Minibinder substitutions against a viral metagenome MD-2-related lipid-recognition protein

A loop proline, flanked by isoleucine and leucine, marked the middle of the site on this target, an MD-2-related lipid-recognition domain-containing protein from a viral metagenome. The binder was a helical miniprotein of 77 residues. All structures and binding effects here were model predictions, not experimental findings.

Target sequence: MNILLILAAYLVDASVTDCSNGASLFKLSSMKFSPDPPVRGQNSTLSLSMNVPSVITGGTAKYSATYNFIPLAPTTEDLCGVVPSGCPIPVGELDTISTYPMDGSLRGSLTFQIEWKDLQDQQLLCVNVKTRL

Starting binder: GRYRLTLEQLAEIYAAFADGMPDPERAKENARFFKRWVDRNGSDRLATDEQQDAIVAILKANGYSEEAFREAVRRLQ

Backbone model:
Amino acid sequence: MNILLILAAYLVDASVTDCSNGASLFKLSSMKFSPDPPVRGQNSTLSLSMNVPSVITGGTAKYSATYNFIPLAPTTEDLCGVVPSGCPIPVGELDTISTYPMDGSLRGSLTFQIEWKDLQDQQLLCVNVKTRL
Amino acid sequence: GRYRLTLEQLAEIYAAFADGMPDPERAKENARFFKRWVDRNGSDRLATDEQQDAIVAILKANGYSEEAFREAVRRLQ
């Protein structure tokens, strides 16, 4: 068995990282961006699993993006509409799936960040996705 | 092709098309955000080929042609 064949399969096109630098209240246990690589004209999904250490009664989800070094205006949503339970968000395991359209005309690099904060502006979650279309 | 454009000129082109895009309020917000970024990062700096190509791609995603971009450049120069 040639061990080099195993190493070649290790290459991944998308990078999904925790950008919290330890500051986020929620603790991510998994992050997956699919399809990897993204397919232009098809939606992509970001699947997250995390531990919620205390009840969260509300907050915001902020989305920032850069396309080929062109920064796009951030958008902000009610956190309660992003999580499956709504608010209050209970203590324990939380799994989320988010969908992102990938327009068929896009080419090149896309970086986006998802940041959740509570009503007191405390960071709950930070995820960066870097990918190419 | 690519052109000799400052970042300010590139932002002007983007803003000029925003009103005619399918979601003009979102497009205007994006254009204003880019303009603010340009002001912070040096409006007289030349736009890179990647930045110009990115604006062309954004225009095409919103119903414009690359020819529309080329025409807008000619009007500035």

The target's loop ran from Asn68 to Ala73, between strand residues Tyr67 and Pro74. The binder's second helix lay along Ile70 to Pro74, while its third covered Tyr67, Asn68 and Ile70 and reached Ser105 in another loop. Each trial was made on, and compared with, the best design so far, called the working design.

Trial 1 changed glutamine 51 to proline and isoleucine 55 to leucine, and the predicted binding outlook was negative. Both third-helix residues had rested against the target's Ile70, and the variant could not be placed reliably. Proline may have disrupted the helix, but the two effects were not separated.

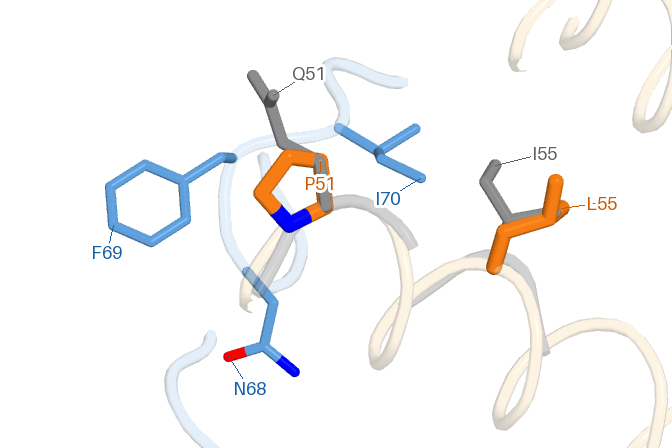
Glutamine 51 to proline and isoleucine 55 to leucine near target Asn68 to Ile70, with old side chains gray, new ones orange and target residues blue. The close-ups each come from a single predicted structure, whose polar contacts are dashed; only those that persist from model to model count as bonds in the text.

In trial 2, glutamate 50 to histidine, predicted binding went down. This third-helix glutamate had only grazed the target's Asn68 and Phe69, and the variant's placement was uncertain. Such light contact did not explain the loss.

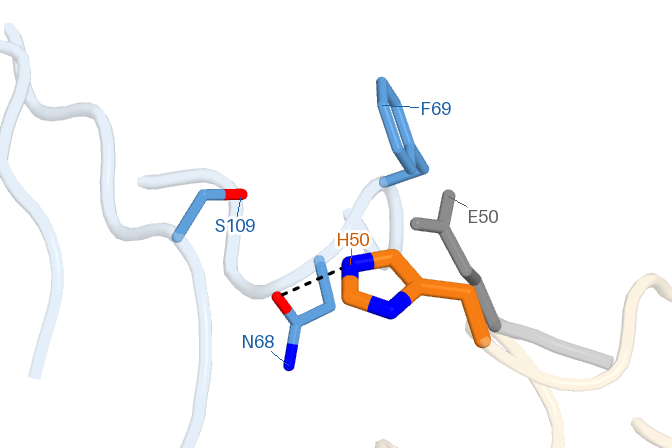
Glutamate 50 to histidine, with target Asn68, Phe69 and Ser109.

Where trial 3 changed arginine 26 to phenylalanine, modelled affinity slipped. From the second helix, the arginine had touched the target's Ala73 and hydrogen-bonded to its backbone. The variant had no dependable pose, perhaps because a phenyl ring cannot supply that bond.

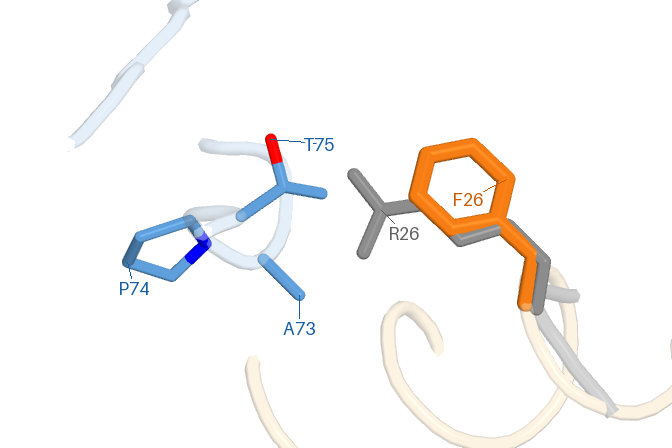
Arginine 26 to phenylalanine, laid onto the earlier pose, with target Ala73, Pro74 and Thr75.

Trial 4, phenylalanine 33 to leucine, gave a much weaker binder by the model's reckoning. The second-helix ring had spanned the target's Pro71, Leu72, Ala73 and Pro74, and without it no clear pose emerged. Aromatic faces stack well against prolines, and leucine probably could not cover the same surface.

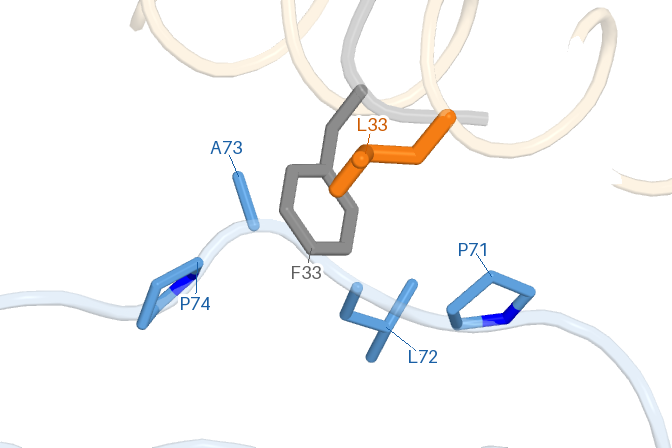
Phenylalanine 33 to leucine, with target Pro71 to Pro74.

Trial 5 combined glutamate 29 to glutamine with phenylalanine 34 to leucine, and the computed verdict was a severely impaired binder. On the second helix, Glu29 had met the target's Ala73, and Phe34 had covered Ile70 and Pro71. The new pose was unreliable. Losing another ring was a plausible cause, though the glutamine may have contributed.

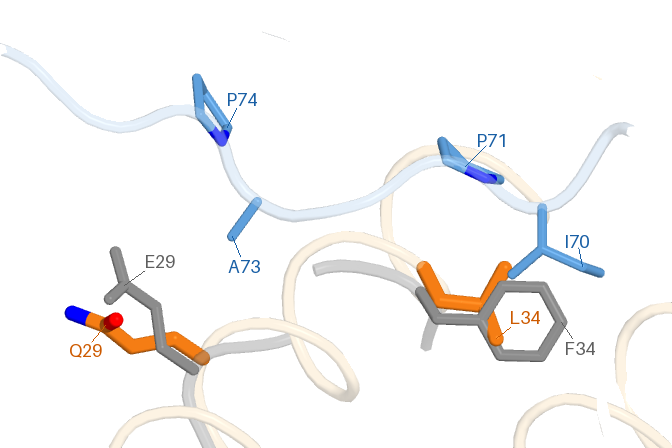
Phenylalanine 34 to leucine and glutamate 29 to glutamine, with target Ile70, Pro71, Ala73 and Pro74.

In trial 6, glutamate 29 to methionine with isoleucine 55 to valine, the predicted effect was unfavorable. The originals had touched the target's Ala73 and Ile70, respectively, and the variant's contacts were uncertain. Either the lost charge or valine's shorter reach could have mattered.

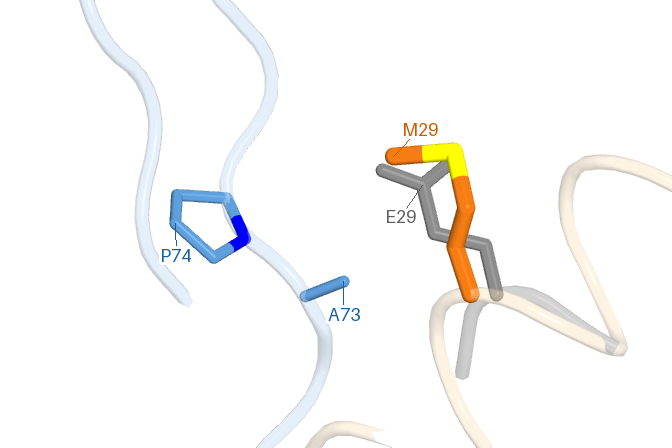
Glutamate 29 to methionine, with target Ala73 and Pro74.

Trial 7 changed alanine 54 to leucine and alanine 57 to arginine, and the modelled outlook was strongly negative. Both third-helix alanines had sat against the target's Tyr67, with Ala54 also meeting Asn68 and Ile70. No reliable pose was found, suggesting that one or both larger side chains crowded a close fit.

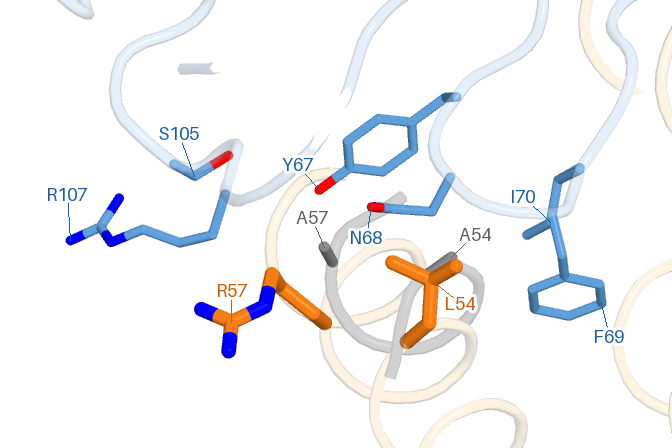
Alanine 54 to leucine and alanine 57 to arginine, with target Tyr67 to Ile70, Ser105 and Arg107.

With phenylalanine 34 to tyrosine in trial 8, predicted binding stayed about level. The new ring covered the target's Ile70 and Pro71 as the old one had, although the binder's Gln51 lost touch with Ile70. The hydroxyl seemed tolerated without adding anything, and the starting binder remained the working design.

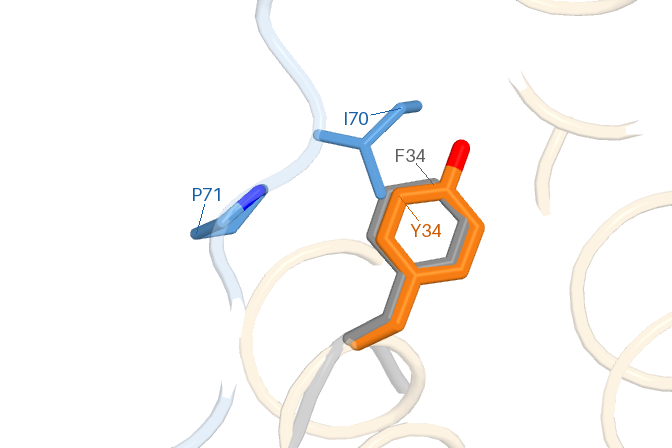
Phenylalanine 34 to tyrosine, with target Ile70 and Pro71.

Where trial 9 changed tyrosine 14 to leucine and phenylalanine 33 to methionine, computed affinity fell sharply. Tyr14, on the first helix, had only brushed the target's Leu72, whereas Phe33 had covered Pro71 to Pro74. The variant could not be placed with confidence. The result echoed the earlier loss of the ring at 33, though position 14 may have shared the blame.

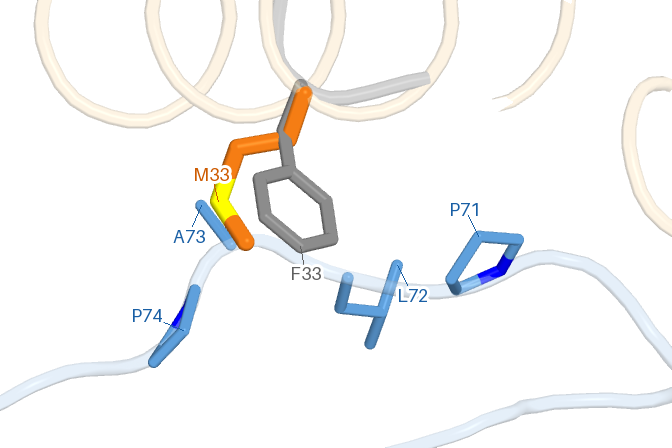
Phenylalanine 33 to methionine, laid onto the earlier pose, with target Pro71 to Pro74.

Trial 10, phenylalanine 33 to tyrosine with alanine 61 to isoleucine, gave a stronger binder by the model's reckoning. Tyr33 kept the ring's coverage of the target's Pro71 to Pro74. On the third helix, Ala61 had made a backbone hydrogen bond to the target's Ser105, while Ile61 instead leaned against Asp103 and Leu106. The added nonpolar surface may have helped, but neither substitution was tested alone. Both entered the working design.

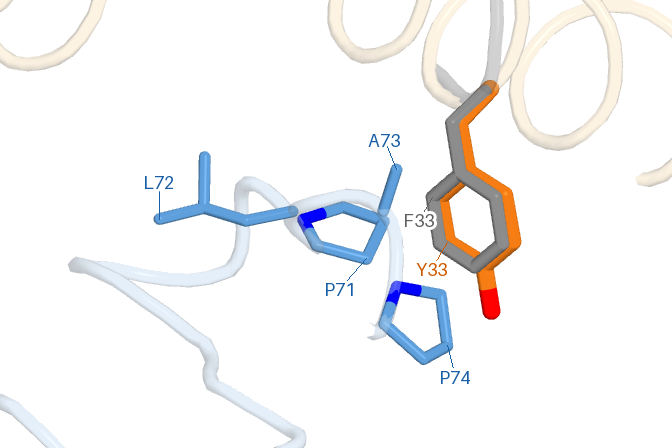
Phenylalanine 33 to tyrosine, with target Pro71 to Pro74.

For trial 11, alanine 11 to valine, the predicted verdict was an impaired binder. Neither residue at this first-helix position made lasting contact with the target, so the interface offered no explanation. Valine may have suited the helix less well, and alanine was kept.

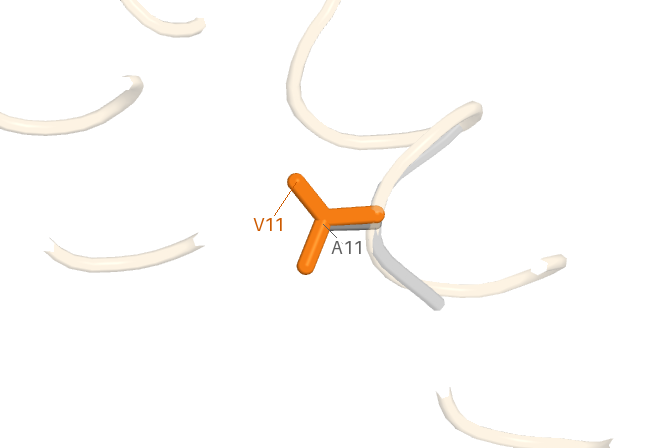
Alanine 11 to valine, with no target residue close enough to show.

Trial 12 paired asparagine 30 to aspartate with alanine 54 to glycine, and the computed effect was highly favorable. On the second helix, Asp30 kept asparagine's contact with the target's Leu72 and its hydrogen bond to the Ala73 backbone. Ala54 had been pressing on Tyr67 and Ile70, whereas Gly54 only skimmed Asn68 and Ile70. The binder's Glu50 gained contact with Phe69, Ile61 traded Asp103 for Ser105, and Gln51 left Ile70. A carboxylate may have accepted the backbone bond more strongly, or glycine may have let the helix settle differently. Both were carried forward.

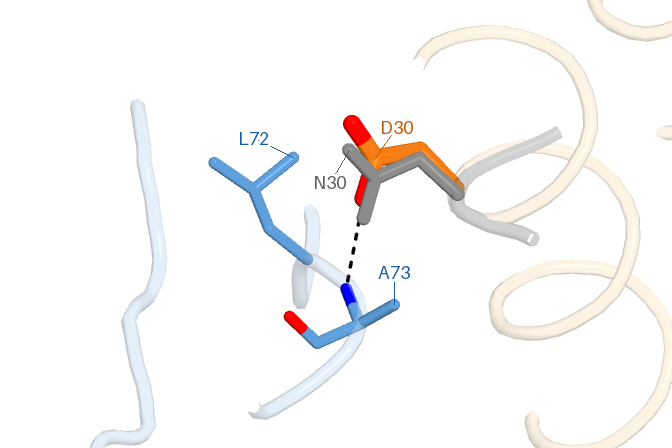
Asparagine 30 to aspartate, with target Leu72 and Ala73.

Trial 13 changed tyrosine 14 to aspartate and glycine 54 to leucine, and the predicted outlook was very poor. Tyr14 had been lightly touching the target's Ile70 and Leu72, and Gly54 its Asn68 and Ile70. The variant had no trustworthy pose. Charge beside nonpolar residues and bulk at 54 were both plausible causes, and neither substitution was kept.

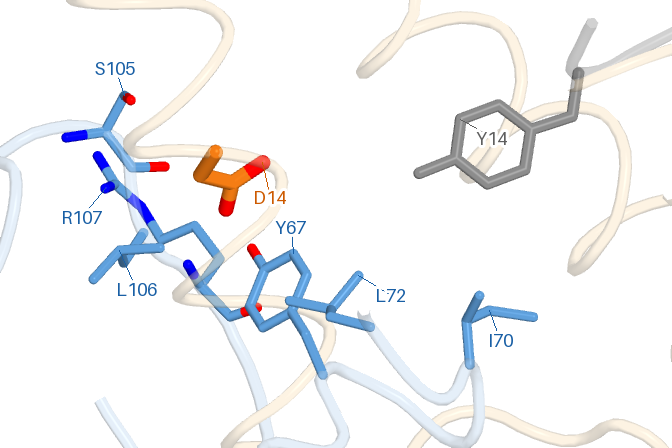
Tyrosine 14 to aspartate, laid onto the earlier pose, with target Tyr67, Ile70, Leu72 and Ser105 to Arg107.

In trial 14, tyrosine 14 to tryptophan, modelled binding went up. Tryptophan settled against the target's Ile70 and Leu72, which tyrosine had hardly reached, so the larger ring probably buried more nonpolar surface. The binder's Glu50 gained a backbone hydrogen bond to Asn68 and Ile61 regained Asp103, while Ile58 lost a contact with Ile70. Trp14 joined the working design.

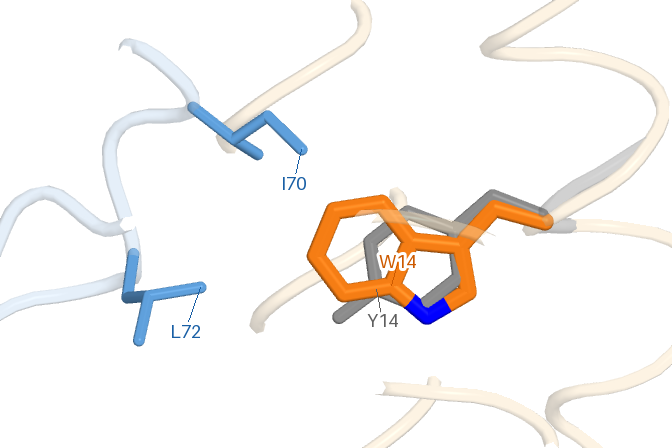
Tyrosine 14 to tryptophan, with the old binder laid onto the new pose, beside target Ile70 and Leu72.

Where trial 15 changed leucine 5 to isoleucine, predicted affinity was roughly preserved. This binder loop position had no persistent target contact with either residue, consistent with a conservative swap outside the interface. Leucine stayed.

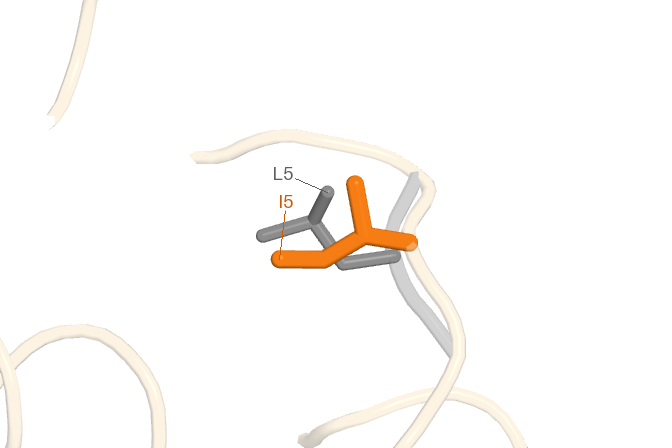
Leucine 5 to isoleucine, with no target residue close enough to show.

Trial 16, tryptophan 14 to arginine with aspartate 30 to asparagine, gave a weaker binder by the model's reckoning. Arg14 only brushed the target's Ile70, Pro71 and Leu72, and Asn30 kept the Ala73 backbone bond but lost Leu72. The binder's Arg26 gained contact with Ala73 and Ile58 with Ile70, while Glu50 lost its bond to Asn68 and Ile61 left Asp103. Thinner coverage of Ile70 and Leu72 was a likely cause, shared in unknown proportion between the substitutions. Neither was kept.

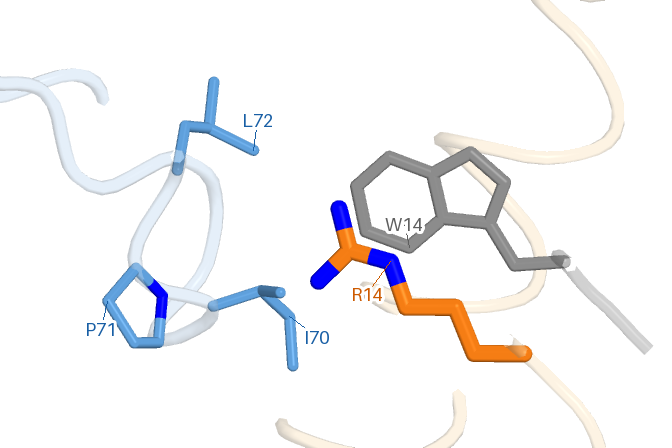
Tryptophan 14 to arginine, with target Ile70, Pro71 and Leu72.

The best design overall came from trial 14, carrying Trp14, Asp30, Tyr33, Gly54 and Ile61. It was predicted to bind far better than the starting binder, with a confidently modelled interface.

Final binder: GRYRLTLEQLAEIWAAFADGMPDPERAKEDARYFKRWVDRNGSDRLATDEQQDGIVAILKINGYSEEAFREAVRRLQ

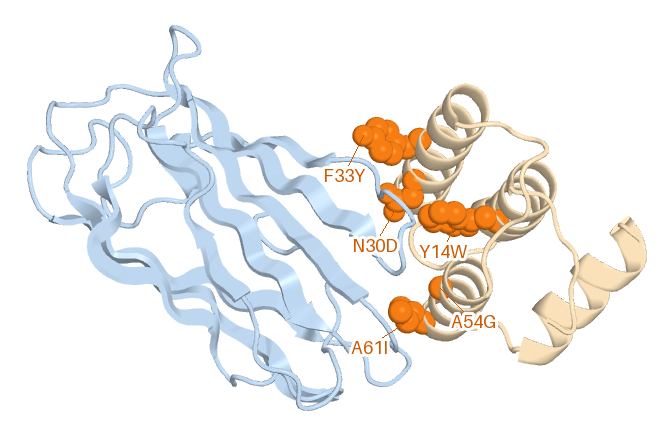
The final complex, with the target pale blue, the binder pale orange and side chains that differ from the start as orange spheres.

The predictions favored aromatic cover over the target's nonpolar stretch from Ile70 to Pro74: tryptophan at binder position 14, tyrosine or phenylalanine at 33 and 34, and Trp37, never varied, against Pro71. They also favored hydrogen-bonding side chains at the target's Ala73 backbone, namely Arg26 and Asp30, with Glu29 alongside. On the third helix, the best design had Glu50 and Gln51 bonding to Asn68 and Phe69, Ile55 against Ile70, Ala57 and Ile58 against Tyr67, little bulk at 54, and Ile61 against Asp103 and Leu106.

Taken singly, leucine at 33, phenylalanine at 26, histidine at 50 and valine at 11 were predicted to harm binding. On the less certain evidence of paired substitutions, the predictions also argued against losing the ring at 34, charge at 14, proline at 51, and large side chains at 54 or 57.